# Designing a minibinder against a Herbaspirillum hemagglutinin repeat-containing protein

The target is a hemagglutinin repeat-containing protein from Herbaspirillum, possibly a single domain of it.

Target sequence: MTQVRASGKVNIDTGRDANLIGATVSGDKVVANAGCDLNIACTLQGEELTQAKISIDQPLDMRMEVLEIDEHVPAIKMEIGLKIIQFQHEIVYRGAVWFQGETWSDFISNLEQGDGEANLKDMSDIFSLKLIRGIDTDSLIWKFRKEAVDASVGEAGFMCKSANINPFVEEFLSFYRWWE

Starting binder: GSLTVEADLDPDDLDAKATYDGHVIELKQLSDKPDPDTRREKTITEVDGRTVVDIVVSDADDDDPENLLSVRLVL

Co-folded model of the target and the binder:
Amino acid sequence: MTQVRASGKVNIDTGRDANLIGATVSGDKVVANAGCDLNIACTLQGEELTQAKISIDQPLDMRMEVLEIDEHVPAIKMEIGLKIIQFQHEIVYRGAVWFQGETWSDFISNLEQGDGEANLKDMSDIFSLKLIRGIDTDSLIWKFRKEAVDASVGEAGFMCKSANINPFVEEFLSFYRWWE
Amino acid sequence: GSLTVEADLDPDDLDAKATYDGHVIELKQLSDKPDPDTRREKTITEVDGRTVVDIVVSDADDDDPENLLSVRLVL
């Protein structure tokens, strides 16, 4: 069994795929970064864990995972899958987009305020995710739009209302922002 | 990149799938049963020589005009 241990921050940073198979990683704060793919099939231990993915079950099924980073912009490329079922219909989206670090950080700051709006947009203006705080419920709005060179266009979107947005917010707040 | 689209011209078939350079969008109807509480609108038009497929699904009783699912494809 391979083990990585430190009394402080554990940082695993590669310019390529990182594979932690059957290993134990322990520390007060554990950070894992990969330039392409991050594969974790090990036990992470510590008082504070950071994550390279977002996993949300409510108000929608949403998964985001770091595929690549650009440390110079800075930016992260996220593979995104989302699914929502409303009105007896299902929308599923899968794709990958780049987010600028500053835009991500602004989104997190607006989520922390707990009122108003928080909006996350990718660098190519294809994907947007907006949270609007309301009196009794909050509204989560997703939009997608892509135009091809031949002027064909695909658009999709939904709104979902939630009386308990905290799990969504907490998952984003726990995501590690290495560019800060 | 180009759009690859699987959408039906049948006004009662709200299923749609589009692929753009690794981006995949899919809309599926989960029940064939009529539901008076669900508003379903599918429009197929021509704009500037292109076929436009517009699908909108919402709660028939909800007065919030943004509380909907939508797919719009310009072919």
């Amino acid at each position: 069994m391979t083990q990585v241990r430190a009394s402080g921050k554990v940082n695993i940073d590669t310019g390529r795929d990182a594979n932690l198979i059957g290993a134990t990683v322990s520390g007060d704060k554990v950070v894992a970064n990969a330039g392409c793919d991050l594969n974790i099939a090990c036990t992470l231990q510590g008082e504070e864990l950071t994550q390279a993915k977002i996993s949300i079950d409510q108000p929608l099924d949403m998964r985001m995972e770091v595929l690549e980073i650009d440390e110079h912009v800075p930016a992260i490329k996220m593979e995104i899958g989302l699914k929502i079922i409303q009105f007896q219909h299902e929308i599923v989206y899968r794709g990958a987009v780049w987010f600028q670090g500053e835009t991500w950080s602004d989104f997190i700051s607006n989520l922390e305020q707990g009122d108003g709006e928080a909006n996350l947009k990718d660098m190519s203006d294809i994907f947007s995710l907006k949270l609007i705080r309301g009196i009794d419920t909050d509204s989560l709005i997703w939009k997608f739009r892509k135009e091809a060179v031949d002027a064909s266009v695909g658009e999709a979107g939904f709104m979902c209302k939630s009386a308990n947005i905290n799990p969504f917010v907490e998952e984003f707040l726990s995501f590690y922002r290495w560019w800060e | 990149g180009s759009l690859t689209v699987e959408a039906d011209l049948d006004p009662d078939d709200l299923d749609a799938k589009a692929t753009y350079d690794g981006h995949v969008i899919e809309l599926k109807q989960l029940s064939d049963k009529p539901d008076p509480d669900t508003r379903r609108e599918k429009t197929i038009t021509e704009v500037d020589g292109r076929t436009v497929v517009d699908i909108v699904v919402s709660d028939a009783d909800d007065d919030d005009p943004e509380n909907l699912l939508s797919v719009r494809l310009v072919l």

All structures and binding outcomes here are computed predictions, with no experiments behind them.

## Round 1: Leu73 to Phe

I'd call Leu73 to Phe neutral for predicted binding. In the binder's sixth strand, leucine only grazes the target's Val153 and Gly154. Phenylalanine rests against Gly154, but covering a little more backbone apparently adds little.

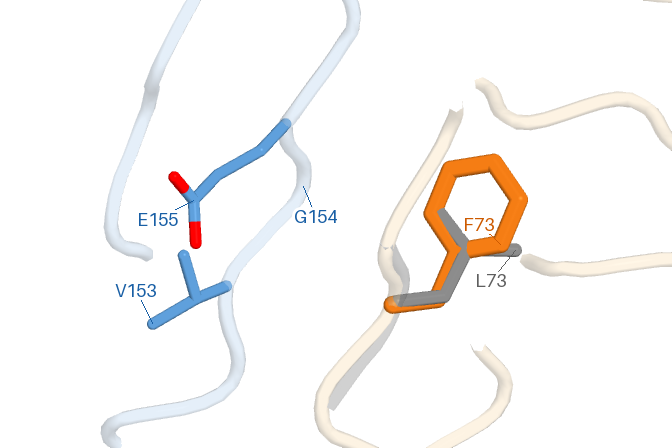
Leu73 to Phe near target Val153, Gly154 and Glu155, with the old side chain gray, the new one orange and target residues blue. These views use one predicted model apiece and draw its polar contacts as dashes; the text follows the consensus of the predictions, so the two can differ.

## Round 2: Ser2 to Ala, Asp32 to Ser, Val57 to Ile

With Ser2 to Ala, Asp32 to Ser and Val57 to Ile, the binder is predicted to bind no differently. Its loop positions 2 and 32 have little or no target contact before or after. In its fifth strand, Ile57 meets the target's Phe87 and His89 just as valine does, a conservative exchange against two rings.

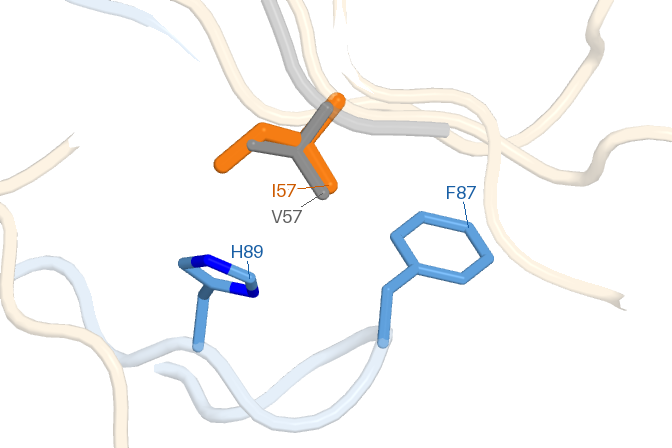
Val57 to Ile beside target Phe87 and His89.

## Round 3: Glu26 to Ile, Asp59 to Asn, Val74 to Gly

The variant with Glu26 to Ile, Asp59 to Asn and Val74 to Gly is modelled to engage the target about as strongly as the best design so far. Binder strand positions 26 and 74 keep their backbone hydrogen bonds to target Val92 and Val153, though glycine gives up valine's side-chain contact. Asn59 still touches target Phe87. Strands pair through the main chain, which probably explains the tolerance.

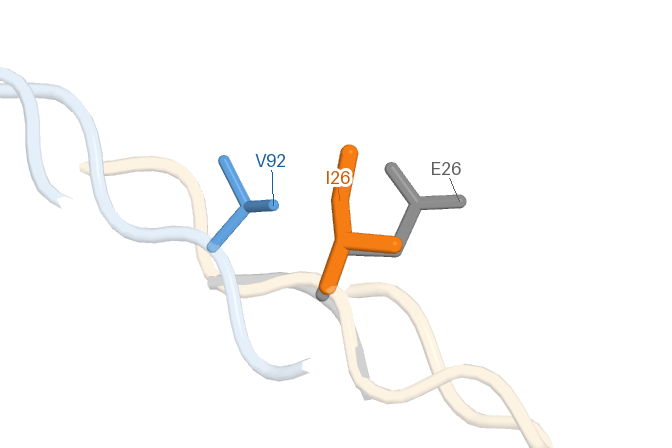
Glu26 to Ile beside target Val92.

## Round 4: Val24 to Ile, Leu69 to Gln, Arg72 to Asn

The short version for Val24 to Ile, Leu69 to Gln and Arg72 to Asn: no predicted change. Binder positions 24 and 72 stay paired with the backbone of target Arg94 and Glu155. Leu69, in the sixth strand, sits among the target's Gln86, Phe87, His89, Ile91 and Phe158. Glutamine keeps most of that company and hydrogen bonds to Gln86 and the His89 backbone, which may offset burying a polar group.

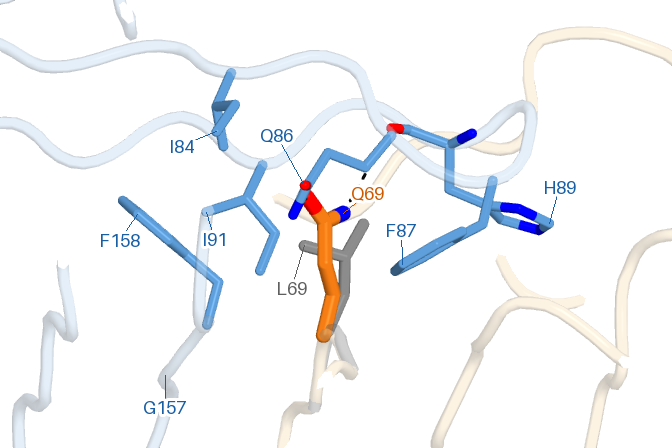
Leu69 to Gln among target residues including Gln86, Phe87, His89, Ile91 and Phe158.

## Round 5: Ser70 to Thr

Introduced into the best design so far, Ser70 to Thr produces no net change in computed binding. Either residue pairs the binder's sixth strand with the backbone of target Gly157, and threonine's extra methyl finds no new partner.

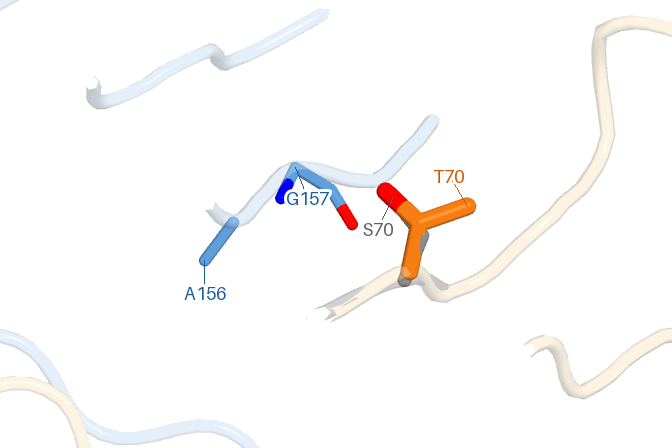
Ser70 to Thr near target Ala156 and Gly157, with the old binder laid onto the new pose.

## Round 6: Gln29 to Pro, Arg50 to Lys, Leu68 to Ser

The binder takes Gln29 to Pro, Arg50 to Lys and Leu68 to Ser, and its predicted grip stays as it was. All three strand positions keep their roles. Pro29 touches target His89, Lys50 hydrogen bonds to the backbone of target Asp150, and Ser68 pairs with the backbone of target Met159. Leucine's bulk seems dispensable at 68.

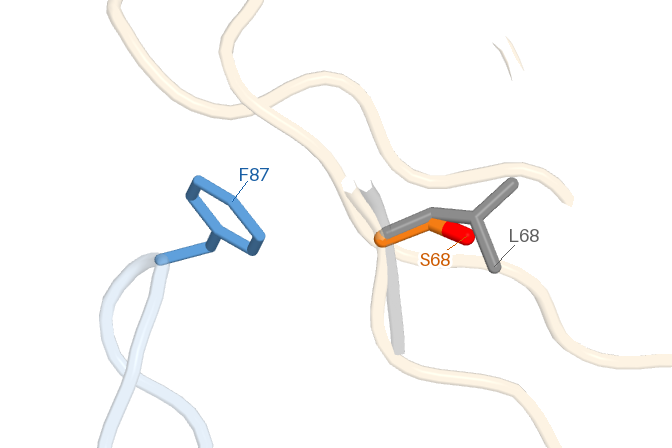
Leu68 to Ser, shown with target Phe87.

## Round 7: Gly1 to Leu, Val24 to Ser, Glu26 to Lys

I'd call Gly1 to Leu, Val24 to Ser and Glu26 to Lys a heavy loser for predicted binding. The variant cannot be placed reliably on the target, so there are no new contacts to read. Beforehand, the binder's Gly1 only brushes the target, while Val24 and Glu26 pair its third strand with target Arg94 and Val92.

Both strand positions have accepted isoleucine. Serine may support the strand less well, or lysine may be repelled by target Arg94, but no substitution is tested alone.

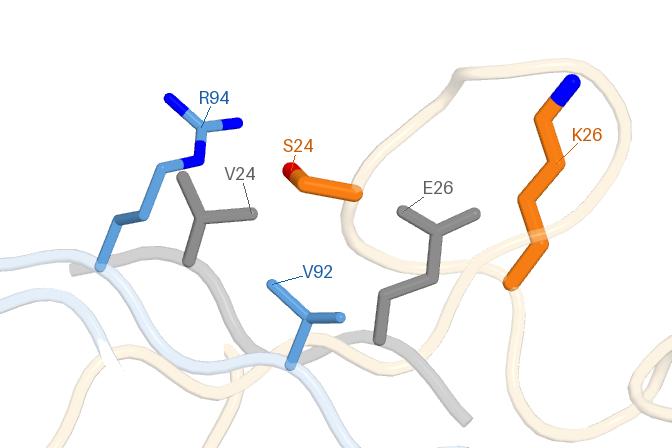
Glu26 to Lys and Val24 to Ser near target Val92 and Arg94, with the variant laid onto the earlier design's pose.

## Round 8: Leu69 to Lys

Leu69 to Lys makes the binder bind worse in the prediction. Lysine hydrogen bonds to target Gln86 and touches Ile84 and Ile91, but loses leucine's contacts with Phe87, His89 and Phe158. Since glutamine was tolerated in round 4, I suspect the trouble is a full charge in a largely hydrophobic site.

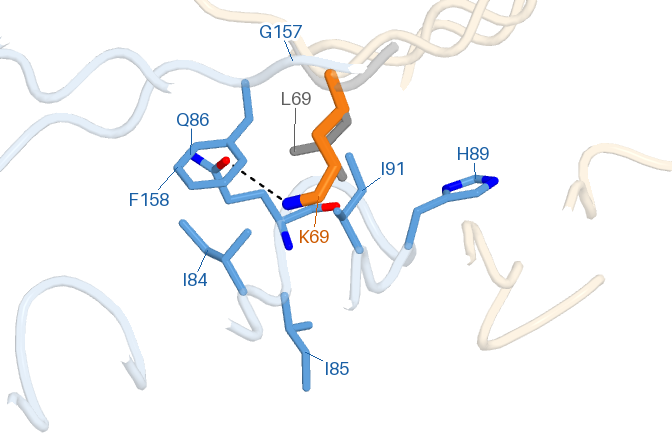
Leu69 to Lys among target residues including Ile84, Gln86, His89, Ile91 and Phe158.

## Round 9: His23 to Glu

The His23 to Glu variant is expected to engage the target less strongly than the best design so far. In the binder's third strand, histidine hydrogen bonds to target Tyr93 and lies against Tyr93, Phe144 and Lys146. Glutamate touches Gly95 and forms a salt bridge with Lys146, but leaves both aromatic rings. The charge pair apparently cannot replace that fit.

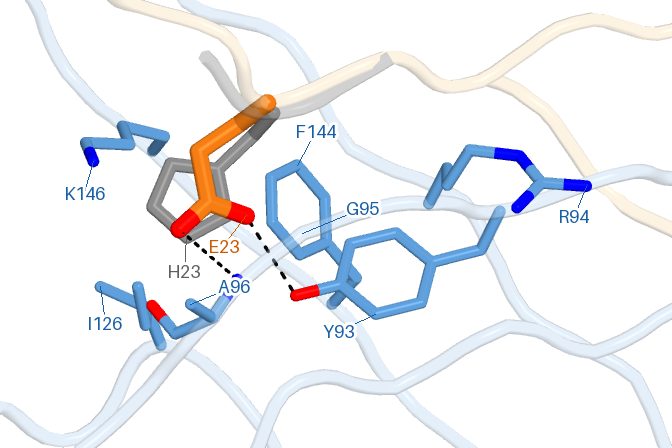
His23 to Glu near target Tyr93, Gly95, Phe144 and Lys146.

## Round 10: Val24 to Phe, Leu69 to Val, Leu75 to Gln

The short version for Val24 to Phe, Leu69 to Val and Leu75 to Gln: likely no change in modelled binding. The binder's Phe24 keeps its backbone pairing and adds side-chain contact with target Val92 and Arg94. Val69 reaches fewer neighbours than leucine, retaining target Phe87 and Ile91, and the binder's last residue remains peripheral. Gains and losses may cancel, or may all be minor.

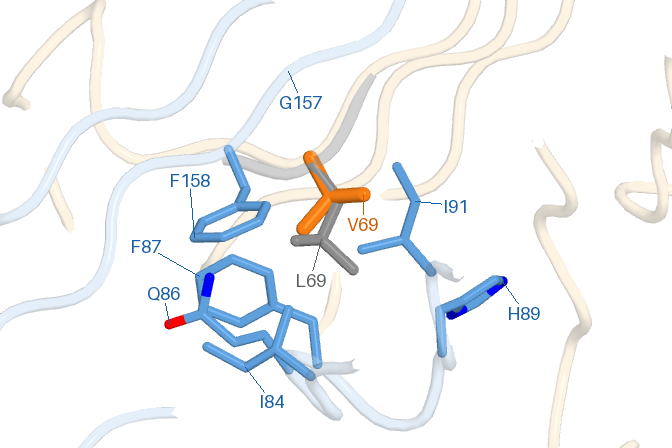
Leu69 to Val among target residues including Phe87 and Ile91.

## Round 11: Tyr20 to Val

Introduced into the best design so far, still the starting binder, Tyr20 to Val produces a predicted gain in binding. In the second strand, tyrosine contacts target Lys146 and Ala148. Valine keeps both and also reaches Phe144.

Nearby, binder Asp21 gains a salt bridge to target Lys146, and binder Ile25 meets target Gly154 and Glu155. My reading is that the smaller hydrophobic side chain lets the surfaces settle together. Val20 is carried forward.

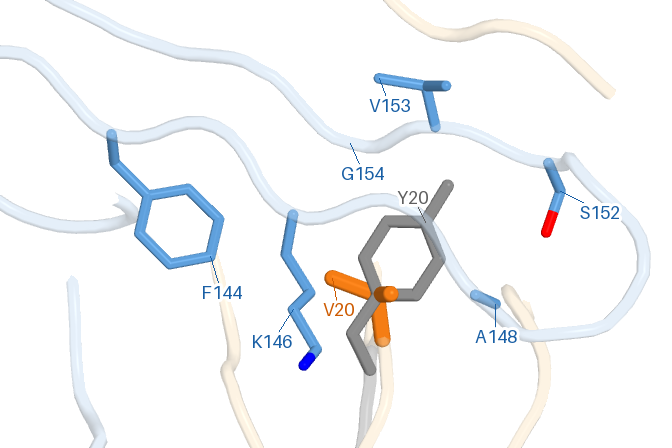
Tyr20 to Val near target Phe144, Lys146 and Ala148.

## Round 12: His23 to Trp, Asn67 to Phe, Ser70 to Gln

The binder is altered by His23 to Trp, Asn67 to Phe and Ser70 to Gln, and its predicted grip loosens sharply. Trp23 still touches target Tyr93 and Phe144, but loses the Tyr93 hydrogen bond and the Ile126 contact. In a loop, Phe67 trades target Met159 for Phe87 and Cys160, while Gln70 keeps its backbone pairing.

Binder Val20 also loses target Phe144 and Ala148. Tryptophan may be crowding that patch, though the other substitutions could share the blame.

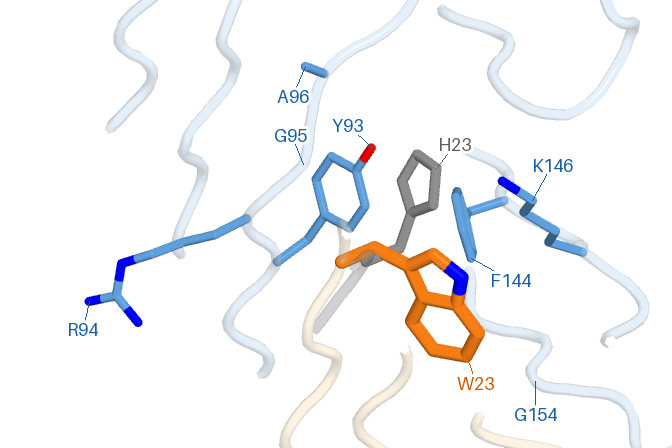
His23 to Trp near target Tyr93, Gly95, Phe144 and Lys146.

## Round 13: Ser70 to Thr

I'd call Ser70 to Thr neutral for predicted binding in the Val20 design too. Threonine keeps the strand pairing with target Gly157 and now adds a hydrogen bond to that residue's backbone, evidently too little to matter.

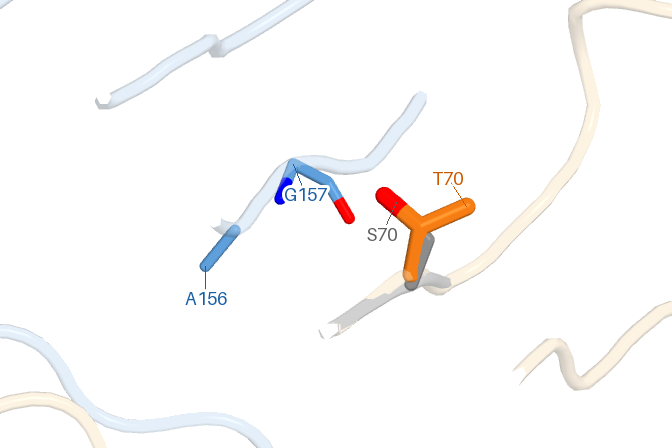
Ser70 to Thr near target Ala156 and Gly157.

## Round 14: Gly1 to Ser, Leu3 to Met, Val57 to Ile

Gly1 to Ser, Leu3 to Met and Val57 to Ile together make the binder bind better in the prediction. At its N-terminus, where glycine only skims the target, Ser1 hydrogen bonds to the backbone of target Val149 and Asp150. Met3 preserves leucine's contacts with target Ser152 and Val153, and Ile57 stays against target Phe87 and His89.

Anchoring the terminus is a plausible explanation, especially as Ile57 was part of a neutral round, but Ser1 is never isolated. All three substitutions are carried forward.

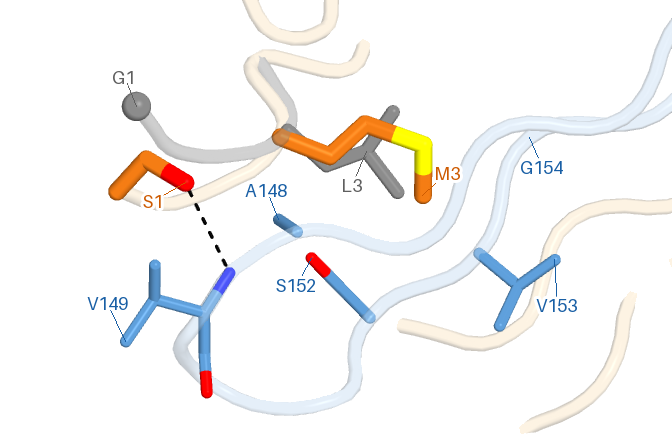
Leu3 to Met and Gly1 to Ser near target Ala148, Val149, Ser152 and Val153.

## Round 15: Ser31 to Gly, Leu68 to Pro, Ser70 to Thr

The variant with Ser31 to Gly, Leu68 to Pro and Ser70 to Thr is modelled to engage the target less strongly than the best design so far. The binder's loop residue 31 loses target Gln88, and Pro68 loses leucine's hydrogen bonds to target Gln86 and Met159. Thr70 stays paired with target Gly157, while some N-terminal hydrogen bonds disappear.

Proline is my main suspect, since it lacks the backbone NH used in strand pairing, whereas serine kept that pairing in round 6. Gly31 may also contribute.

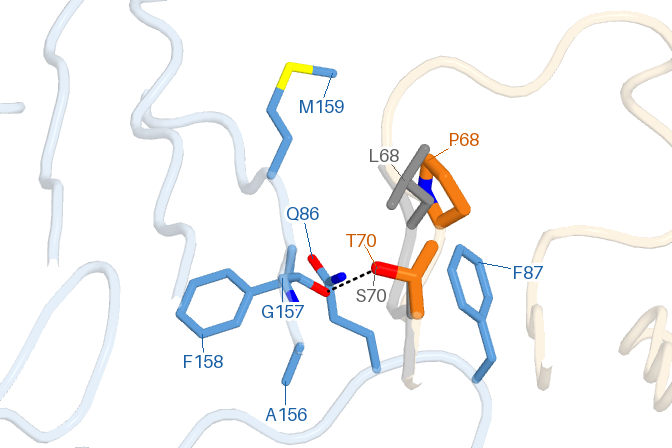
Leu68 to Pro and Ser70 to Thr near target Gln86, Gly157, Phe158 and Met159.

## What this target wants from a binder

The best design overall comes from round 14. It carries Gly1 to Ser, Leu3 to Met, Tyr20 to Val and Val57 to Ile, and has a confidently modelled interface with better predicted binding than the start.

Final binder: SSMTVEADLDPDDLDAKATVDGHVIELKQLSDKPDPDTRREKTITEVDGRTVVDIVISDADDDDPENLLSVRLVL

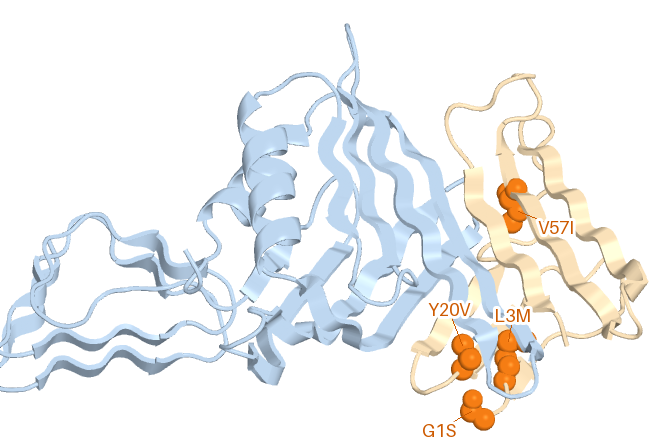
The final complex, with the target pale blue, the binder pale orange and side chains that differ from the start as orange spheres.

The predictions favor strand pairing along two target edges. Binder positions 24, 26, 28 and 30 follow target Arg94 to Gln88, while 68, 70, 72 and 74 follow target Met159 to Val153. Many side chains are tolerated there, but I'd avoid proline at 68 and the combination of Leu1, Ser24 and Lys26.

Around target Tyr93, Phe144 and Lys146, they favor a compact hydrophobic residue at binder position 20 and histidine at 23. Glutamate at 23 is predicted to weaken binding, and tryptophan is suspect. Binder position 69, beside target Ile91, accepts the uncharged leucine, valine or glutamine, while lysine fares worse. Valine or isoleucine suits position 57 against target Phe87 and His89. Finally, the predictions tentatively favor a small polar first residue that can hydrogen bond to the target's Val149 and Asp150 loop.